Tuning a minibinder against a Leucobacter protein-tyrosine-phosphatase

The target is a protein-tyrosine-phosphatase from Leucobacter, possibly one domain of it.

Target sequence: MSTVDPIRPFRISFVCSGNICRSPMGEVVLRSLAEQAGLGERFVVTSRGTHGYHVGDPADPRTLVALAECGYDGSAHRAAQVSPADIEQHDLLIALDRGHERRLRSLGADPRRLSLLTAFDPERPADPDVFDPYYSDQHSFDEVLAQVERSSAVLLDRLVARMEE

Starting binder sequence: MLAILEASKAHMEKWLKEDDDEYYENPYQQMLAVYEAVKAYDKEAAEEFLKLVEEFKKEGKLSKELIKAYLKVVDAVIEKLKKKEASQ

Computed backbone of the complex, before any changes:
Amino acid sequence: MSTVDPIRPFRISFVCSGNICRSPMGEVVLRSLAEQAGLGERFVVTSRGTHGYHVGDPADPRTLVALAECGYDGSAHRAAQVSPADIEQHDLLIALDRGHERRLRSLGADPRRLSLLTAFDPERPADPDVFDPYYSDQHSFDEVLAQVERSSAVLLDRLVARMEE
Amino acid sequence: MLAILEASKAHMEKWLKEDDDEYYENPYQQMLAVYEAVKAYDKEAAEEFLKLVEEFKKEGKLSKELIKAYLKVVDAVIEKLKKKEASQ
Repeated sequence: MSTVDPIRPFRISFVCSGNICRSPMGEVVLRSLAEQAGLGERFVVTSRGTHGYHVGDPADPRTLVALAECGYDGSAHRAAQVSPADIEQHDLLIALDRGHERRLRSLGADPRRLSLLTAFDPERPADPDVFDPYYSDQHSFDEVLAQVERSSAVLLDRLVARMEE
Repeated sequence: MLAILEASKAHMEKWLKEDDDEYYENPYQQMLAVYEAVKAYDKEAAEEFLKLVEEFKKEGKLSKELIKAYLKVVDAVIEKLKKKEASQ
């Protein structure tokens, strides 16, 4: 006799350095895309930083400006530092650059559950790192968001395809 | 809009309290982005930034004195926008 088990959502976290510029974009965008697809209960999307300096801080106002211009709301985000528990509890970790990837591996992340965001970028950039816009202008934040959006769309499509296998 | 201003306030307050030059934050670029966003949202509210905008352009960066002045303007703009919402 079959039983109805609770759906265990797929847990995914975006990781950058401070968790105020790049990874909050990934969190907000992927969550929004999943919700728009009727899959909001199938995914738990988070973001973390490899460093703790910004813990408790809101996203960078430039991240919030970029998100708002594209119709997203990042206002609830508060920076959090990645922990060993986060590594264990997430099914997939998405690093924004190779430095974040290396740091996650040094903390024990399984490489089979760890990917660069740009692995999903359909433009196939020569540079596998998402640019750090922190020391740049709003245009750089807007360009990073565009990259995050297109990469997250491909990422979601691949996750959905695997669920249906 | 209010969320963007509150986030800017939080980051600038943290910057103002820190004595660590190793933070490569660019409070000028943050301030400029917030000003442009406020101007696009409510041009009249953005007028509170006018003297600060002139100082941004001249220096290309922020002193701690300018950060303090910025925080006063941000607080005034937050209150102005809250009053505008309450009266509507």

All structures and effects described here come from computation, not from experiment.

With Glu25→Ser, the binder's predicted affinity decreases relative to the starting design, which is the first baseline. Glu25, in the binder's second helix, only grazes target Tyr135. In the candidate, Ser25 and its neighbor Tyr24 make backbone hydrogen bonds to target Tyr134. Packing also shifts elsewhere, with binder His11 trading target Pro61 for Asp57. These mixed gains and losses do not clearly explain the decline, and Glu25 stays.

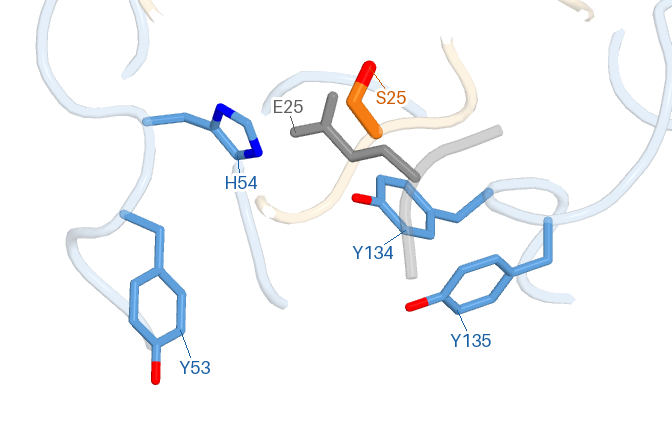
Glu25→Ser is shown near target Tyr53, His54, Tyr134 and Tyr135, with the old side chain gray, the new one orange and target residues blue. In every panel, a dashed line is a polar contact in that particular model; the text counts only contacts that most of the models share.

Judged against the baseline, the His11→Tyr candidate has a firmer predicted hold on the target. His11, in the binder's first helix, rests against target Ile20, Asp60 and Pro61 and hydrogen-bonds to the backbone of Pro58 and Ala59. Tyrosine gives up the bond to Ala59, keeps the rest, and extends its packing to Asp57 and Pro58. The larger aromatic ring probably covers this target loop more fully. This candidate becomes the baseline.

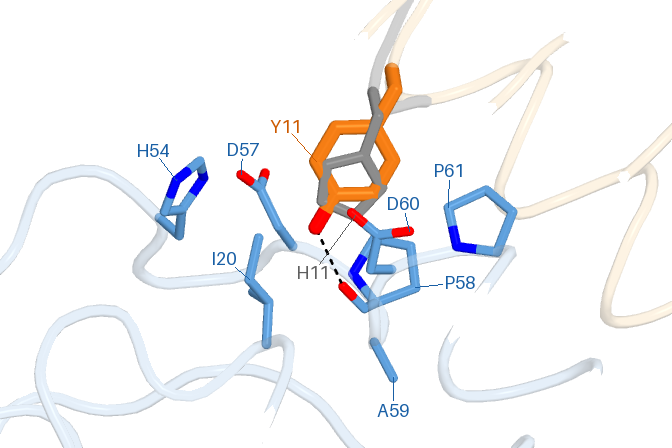
His11→Tyr is shown with target Ile20, His54 and the stretch from Asp57 to Pro61.

What Gln29→Phe does to modelled binding is essentially nothing. Gln29, in the binder's second helix, lies against target Arg62, Ser136 and Asp137. Phenylalanine retains these partners and reaches Tyr135 as well. The added aromatic contact may be offset by placing a nonpolar ring among polar and charged groups. The baseline keeps Gln29.

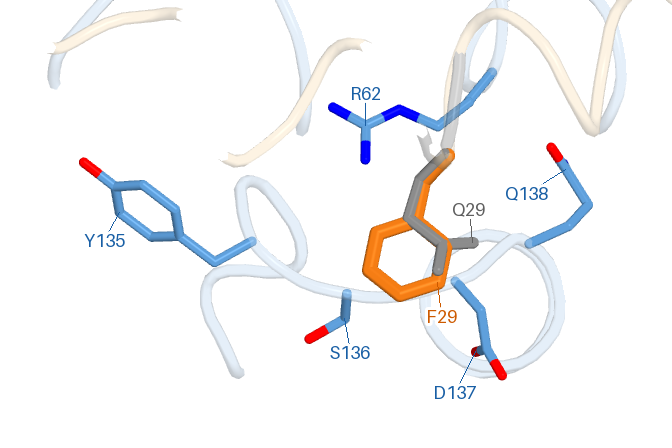
Gln29→Phe is shown beside target Arg62 and residues Tyr135 to Gln138.

What Ala7→Thr + Gln29→Met does, basically, is reduce predicted binding by a wide margin. In the binder's first helix, Thr7 keeps alanine's contacts with target Pro58 and Pro61 and adds Leu64, while nearby binder Ala3 parts from target Ser75. Binder Met29 holds on to target Arg62 but loses Ser136 and Asp137. A branched threonine may crowd a close fit, or methionine may suit the polar loop poorly, but neither change is tested alone. Both are dropped.

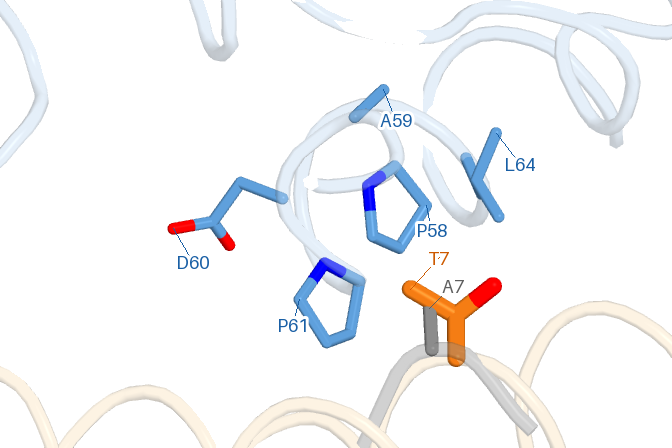
Ala7→Thr is shown with target Pro58, Ala59, Asp60, Pro61 and Leu64.

Gln30→Ile is expected to weaken binding. From the binder's second helix, Gln30 hydrogen-bonds to target Asp60 and sits against Asp60, Pro61 and Arg62. Isoleucine still meets Pro61 and Arg62 but loses Asp60 entirely, and binder Gln29 also comes away from target Arg62. A hydrocarbon side chain cannot donate a hydrogen bond, so the likely cost is an aspartate deprived of its partner. Gln30 is retained.

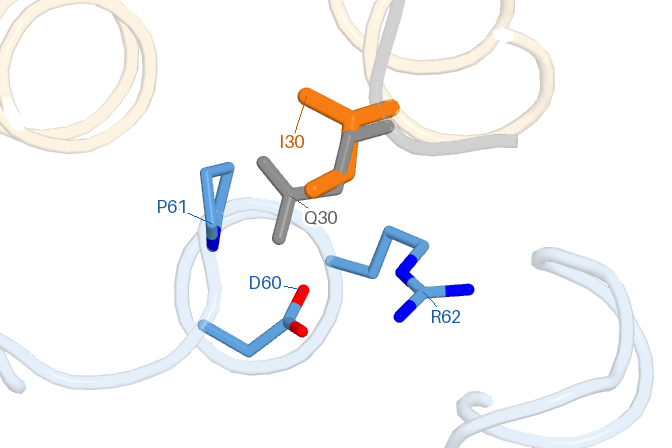
Gln30→Ile is shown next to target Asp60, Pro61 and Arg62.

The next change is Ser87→Ala, and the binder's computed hold is neither tighter nor looser. Position 87 lies in the binder's fourth helix, where neither residue makes lasting contact with the target. Removing the hydroxyl presumably takes nothing from the interface, and the baseline stands.

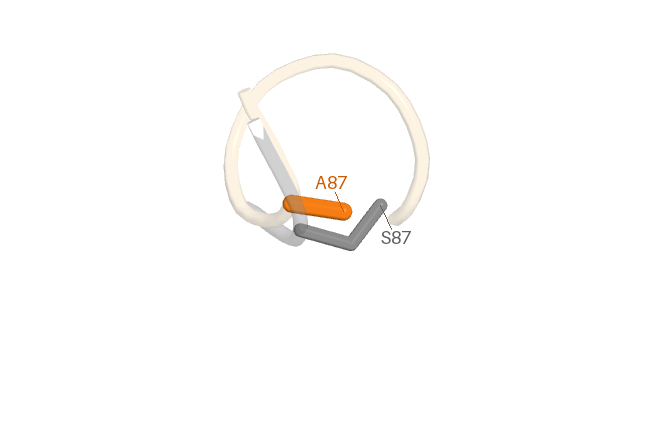
Ser87→Ala is shown with no target residue near enough to draw.

Following Lys14→Arg, predicted affinity is maintained at about the baseline level. Lys14, in the binder's first helix, forms a salt bridge with target Asp57 and a hydrogen bond to the backbone of target Tyr53. Arginine preserves only the salt bridge, which suggests that the positive charge matters more here than the backbone bond. Lys14 remains.

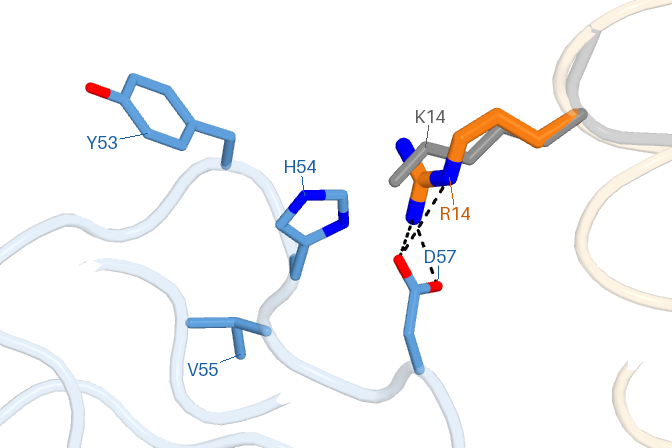
Lys14→Arg is shown with target Tyr53, His54, Val55 and Asp57.

Compared with the baseline, the Ser8→Ile + Tyr23→Trp candidate's modelled grip is neither firmer nor looser. In the binder's first helix, Ile8 touches target Pro61 just as serine does. In a binder loop, Tyr23 leans on target Tyr135, whereas tryptophan finds no stable partner. The extra bulk brings no new contact at either site, although small opposing effects could be cancelling. Neither change is carried forward.

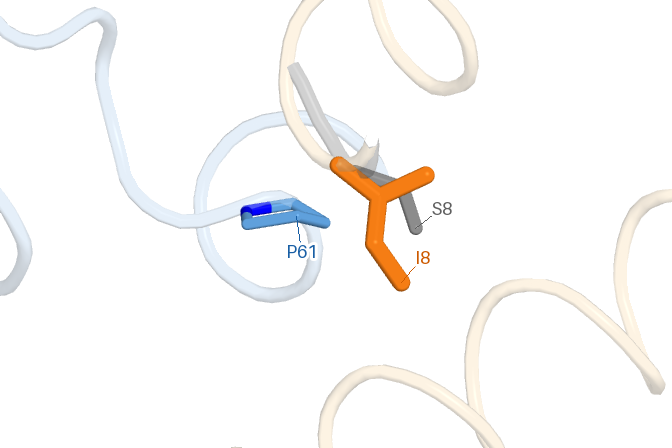
Ser8→Ile is shown beside target Pro61.

Ala3→Gly does next to nothing to predicted binding. Ala3, near the start of the binder's first helix, rests on target Ser75, while glycine only brushes Ser75 and Leu64. Some distant contacts also lapse, including that of binder Tyr23 with target Tyr135. The alanine methyl group appears to contribute little, but removing it offers no advantage, so Ala3 stays.

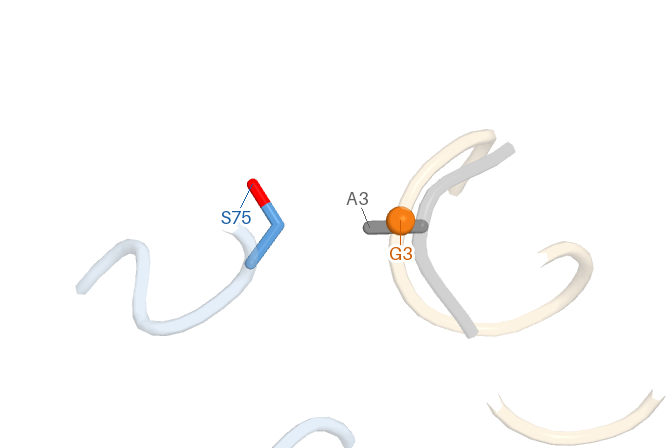
Ala3→Gly is shown next to target Ser75.

The basic effect of Ala3→Gln is to reduce computed binding. Glutamine keeps the contact with target Ser75 and adds hydrogen bonds to the backbone of Gly74 and Ser75, while binder Tyr23 loses target Tyr135. Glycine tolerates that same loss, so it is an unlikely cause. More plausibly, fitting a long, flexible side chain here and stripping away its water costs more than the new bonds return. The change is set aside.

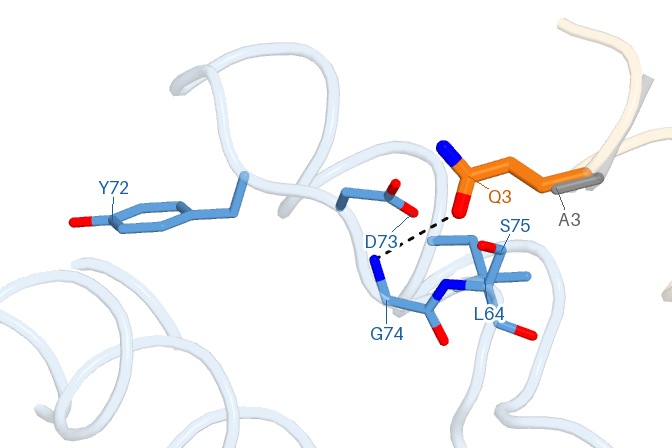
Ala3→Gln is shown with target Leu64 and residues Tyr72 to Ser75.

Ala33→Asp is expected to weaken binding greatly. Ala33, in the binder's second helix, lightly touches target Arg62, Val65 and Gln138. With aspartate, the binder cannot be placed reliably on the target, so there are no new contacts to interpret. Although target Arg62 might look like a salt-bridge partner, this spot may have little room for a larger, charged group. The baseline keeps Ala33.

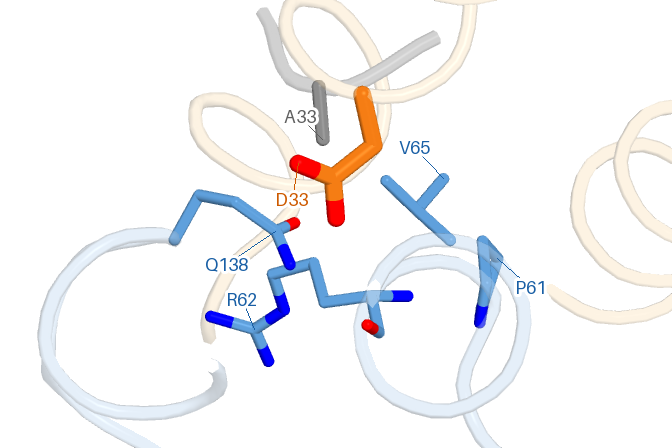
Ala33→Asp is laid onto the earlier design's pose, near target Pro61, Arg62, Val65 and Gln138.

When the change is Ala3→Arg, the predicted hold on the target is far looser. Alanine's contact with target Ser75 gives way to an uncertain binding arrangement, so any explanation is tentative. Still, glycine is tolerated, glutamine does worse and arginine much worse, a trend that suggests binder position 3 needs a small residue. Arginine is not adopted.

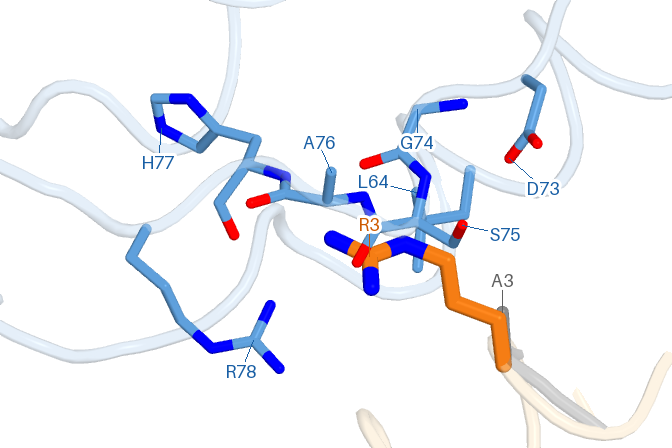
Ala3→Arg is laid onto the earlier design's pose, near target Leu64 and residues Asp73 to Arg78.

After Gln29→His + Ala33→Trp, predicted affinity decreases sharply from the baseline. The original binder residues both face target Arg62, with Gln29 also reaching target Ser136 and Asp137, but the candidate yields no dependable model of the complex. Crowding by tryptophan would agree with the aspartate result at position 33, though histidine could share the blame. Both changes are discarded.

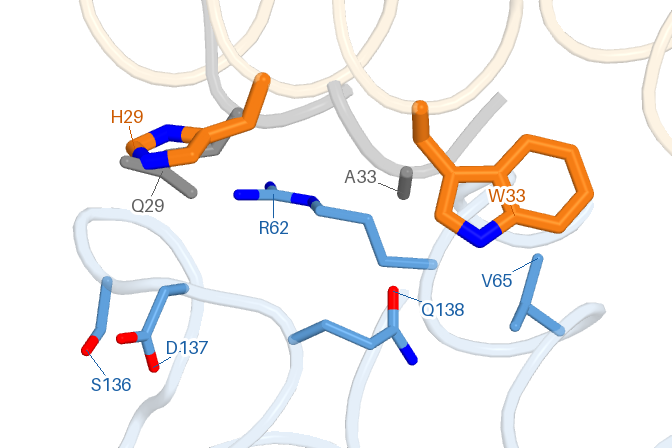
Gln29→His + Ala33→Trp is shown with target Arg62, Val65, Ser136, Asp137 and Gln138.

Set against the baseline, the Tyr11→Arg candidate's computed hold is much looser. Binder Tyr11 spans target Ile20, Asp57, Pro58, Asp60 and Pro61 and bonds to the Pro58 backbone. Arginine exchanges all of this for a hydrogen bond to target Tyr134, forming no salt bridge with either aspartate. Since histidine and tyrosine both fare better, the site seems to reward a flat ring over a flexible positive charge. Tyr11 stays.

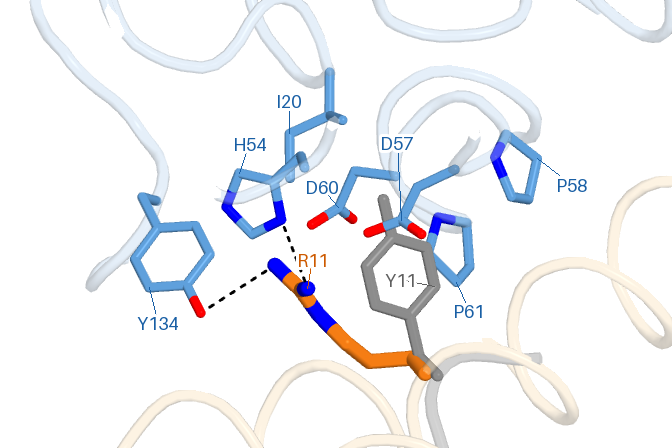
Tyr11→Arg is shown among target Ile20, His54, Asp57, Pro58, Asp60, Pro61 and Tyr134.

What Ala10→His + Asn26→Pro does to predicted binding is improve it. In the binder's first helix, His10 keeps alanine's contact with target Pro58 and adds packing and a hydrogen bond to Asp57. Early in the second helix, where proline is often tolerated, binder Pro26 gives up asparagine's hydrogen bond to target Tyr134 but now lies against Tyr135 as well as Tyr134. Binder Lys14 loses its bond to the target Tyr53 backbone. The new polar contact, the fit of proline against aromatic rings, or both could account for the gain. The pair joins the baseline.

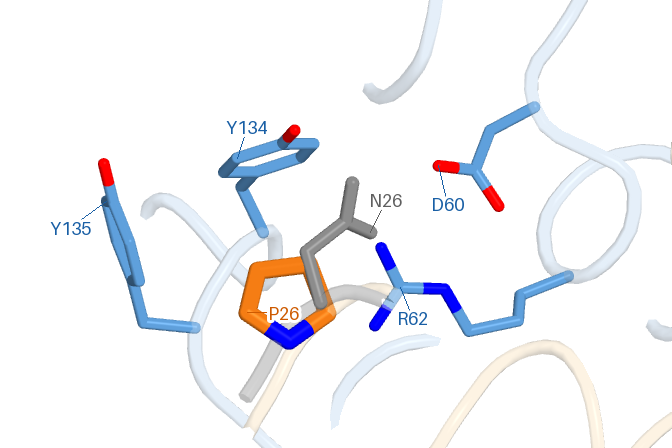
Asn26→Pro is shown with target Asp60, Arg62, Tyr134 and Tyr135.

The best design overall carries Ala10→His + His11→Tyr + Asn26→Pro. It is predicted to bind far better than the starting design, and its interface is modelled with confidence.

Final binder sequence: MLAILEASKHYMEKWLKEDDDEYYEPPYQQMLAVYEAVKAYDKEAAEEFLKLVEEFKKEGKLSKELIKAYLKVVDAVIEKLKKKEASQ

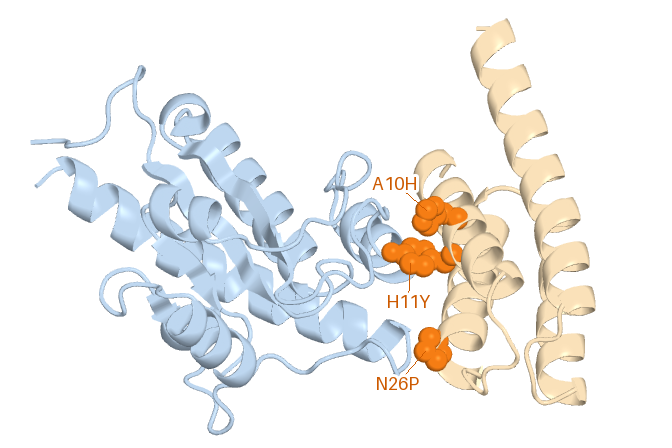
The whole final complex is shown with the target pale blue, the binder pale orange and the side chains that differ from the start as orange spheres.

For this target, the predictions favor a binder that covers the stretch from Asp57 to Arg62 closely and gives its aspartates polar partners. The clearest preferences on the binder are an aromatic ring at position 11, with tyrosine the best of those tried, and a hydrogen-bonding glutamine at 30 facing target Asp60. Either lysine or arginine at 14 pairs with target Asp57. Binder His10 and Pro26 are favored as a pair, the first meeting target Asp57 and the second target Tyr134 and Tyr135. Around them, binder Ile4 supplies nonpolar contact with target Leu64 and Val65, and position 29 accepts glutamine or phenylalanine.

The predictions also favor small residues at binder positions 3 and 33, and possibly at 7, where the evidence comes only from a paired change. They argue against long side chains at 3, aspartate at 33, arginine at 11 and isoleucine at 30. Extra hydrogen bonds alone are a poor guide, since the Ser25 and Gln3 candidates both gain them and are still predicted to bind more weakly.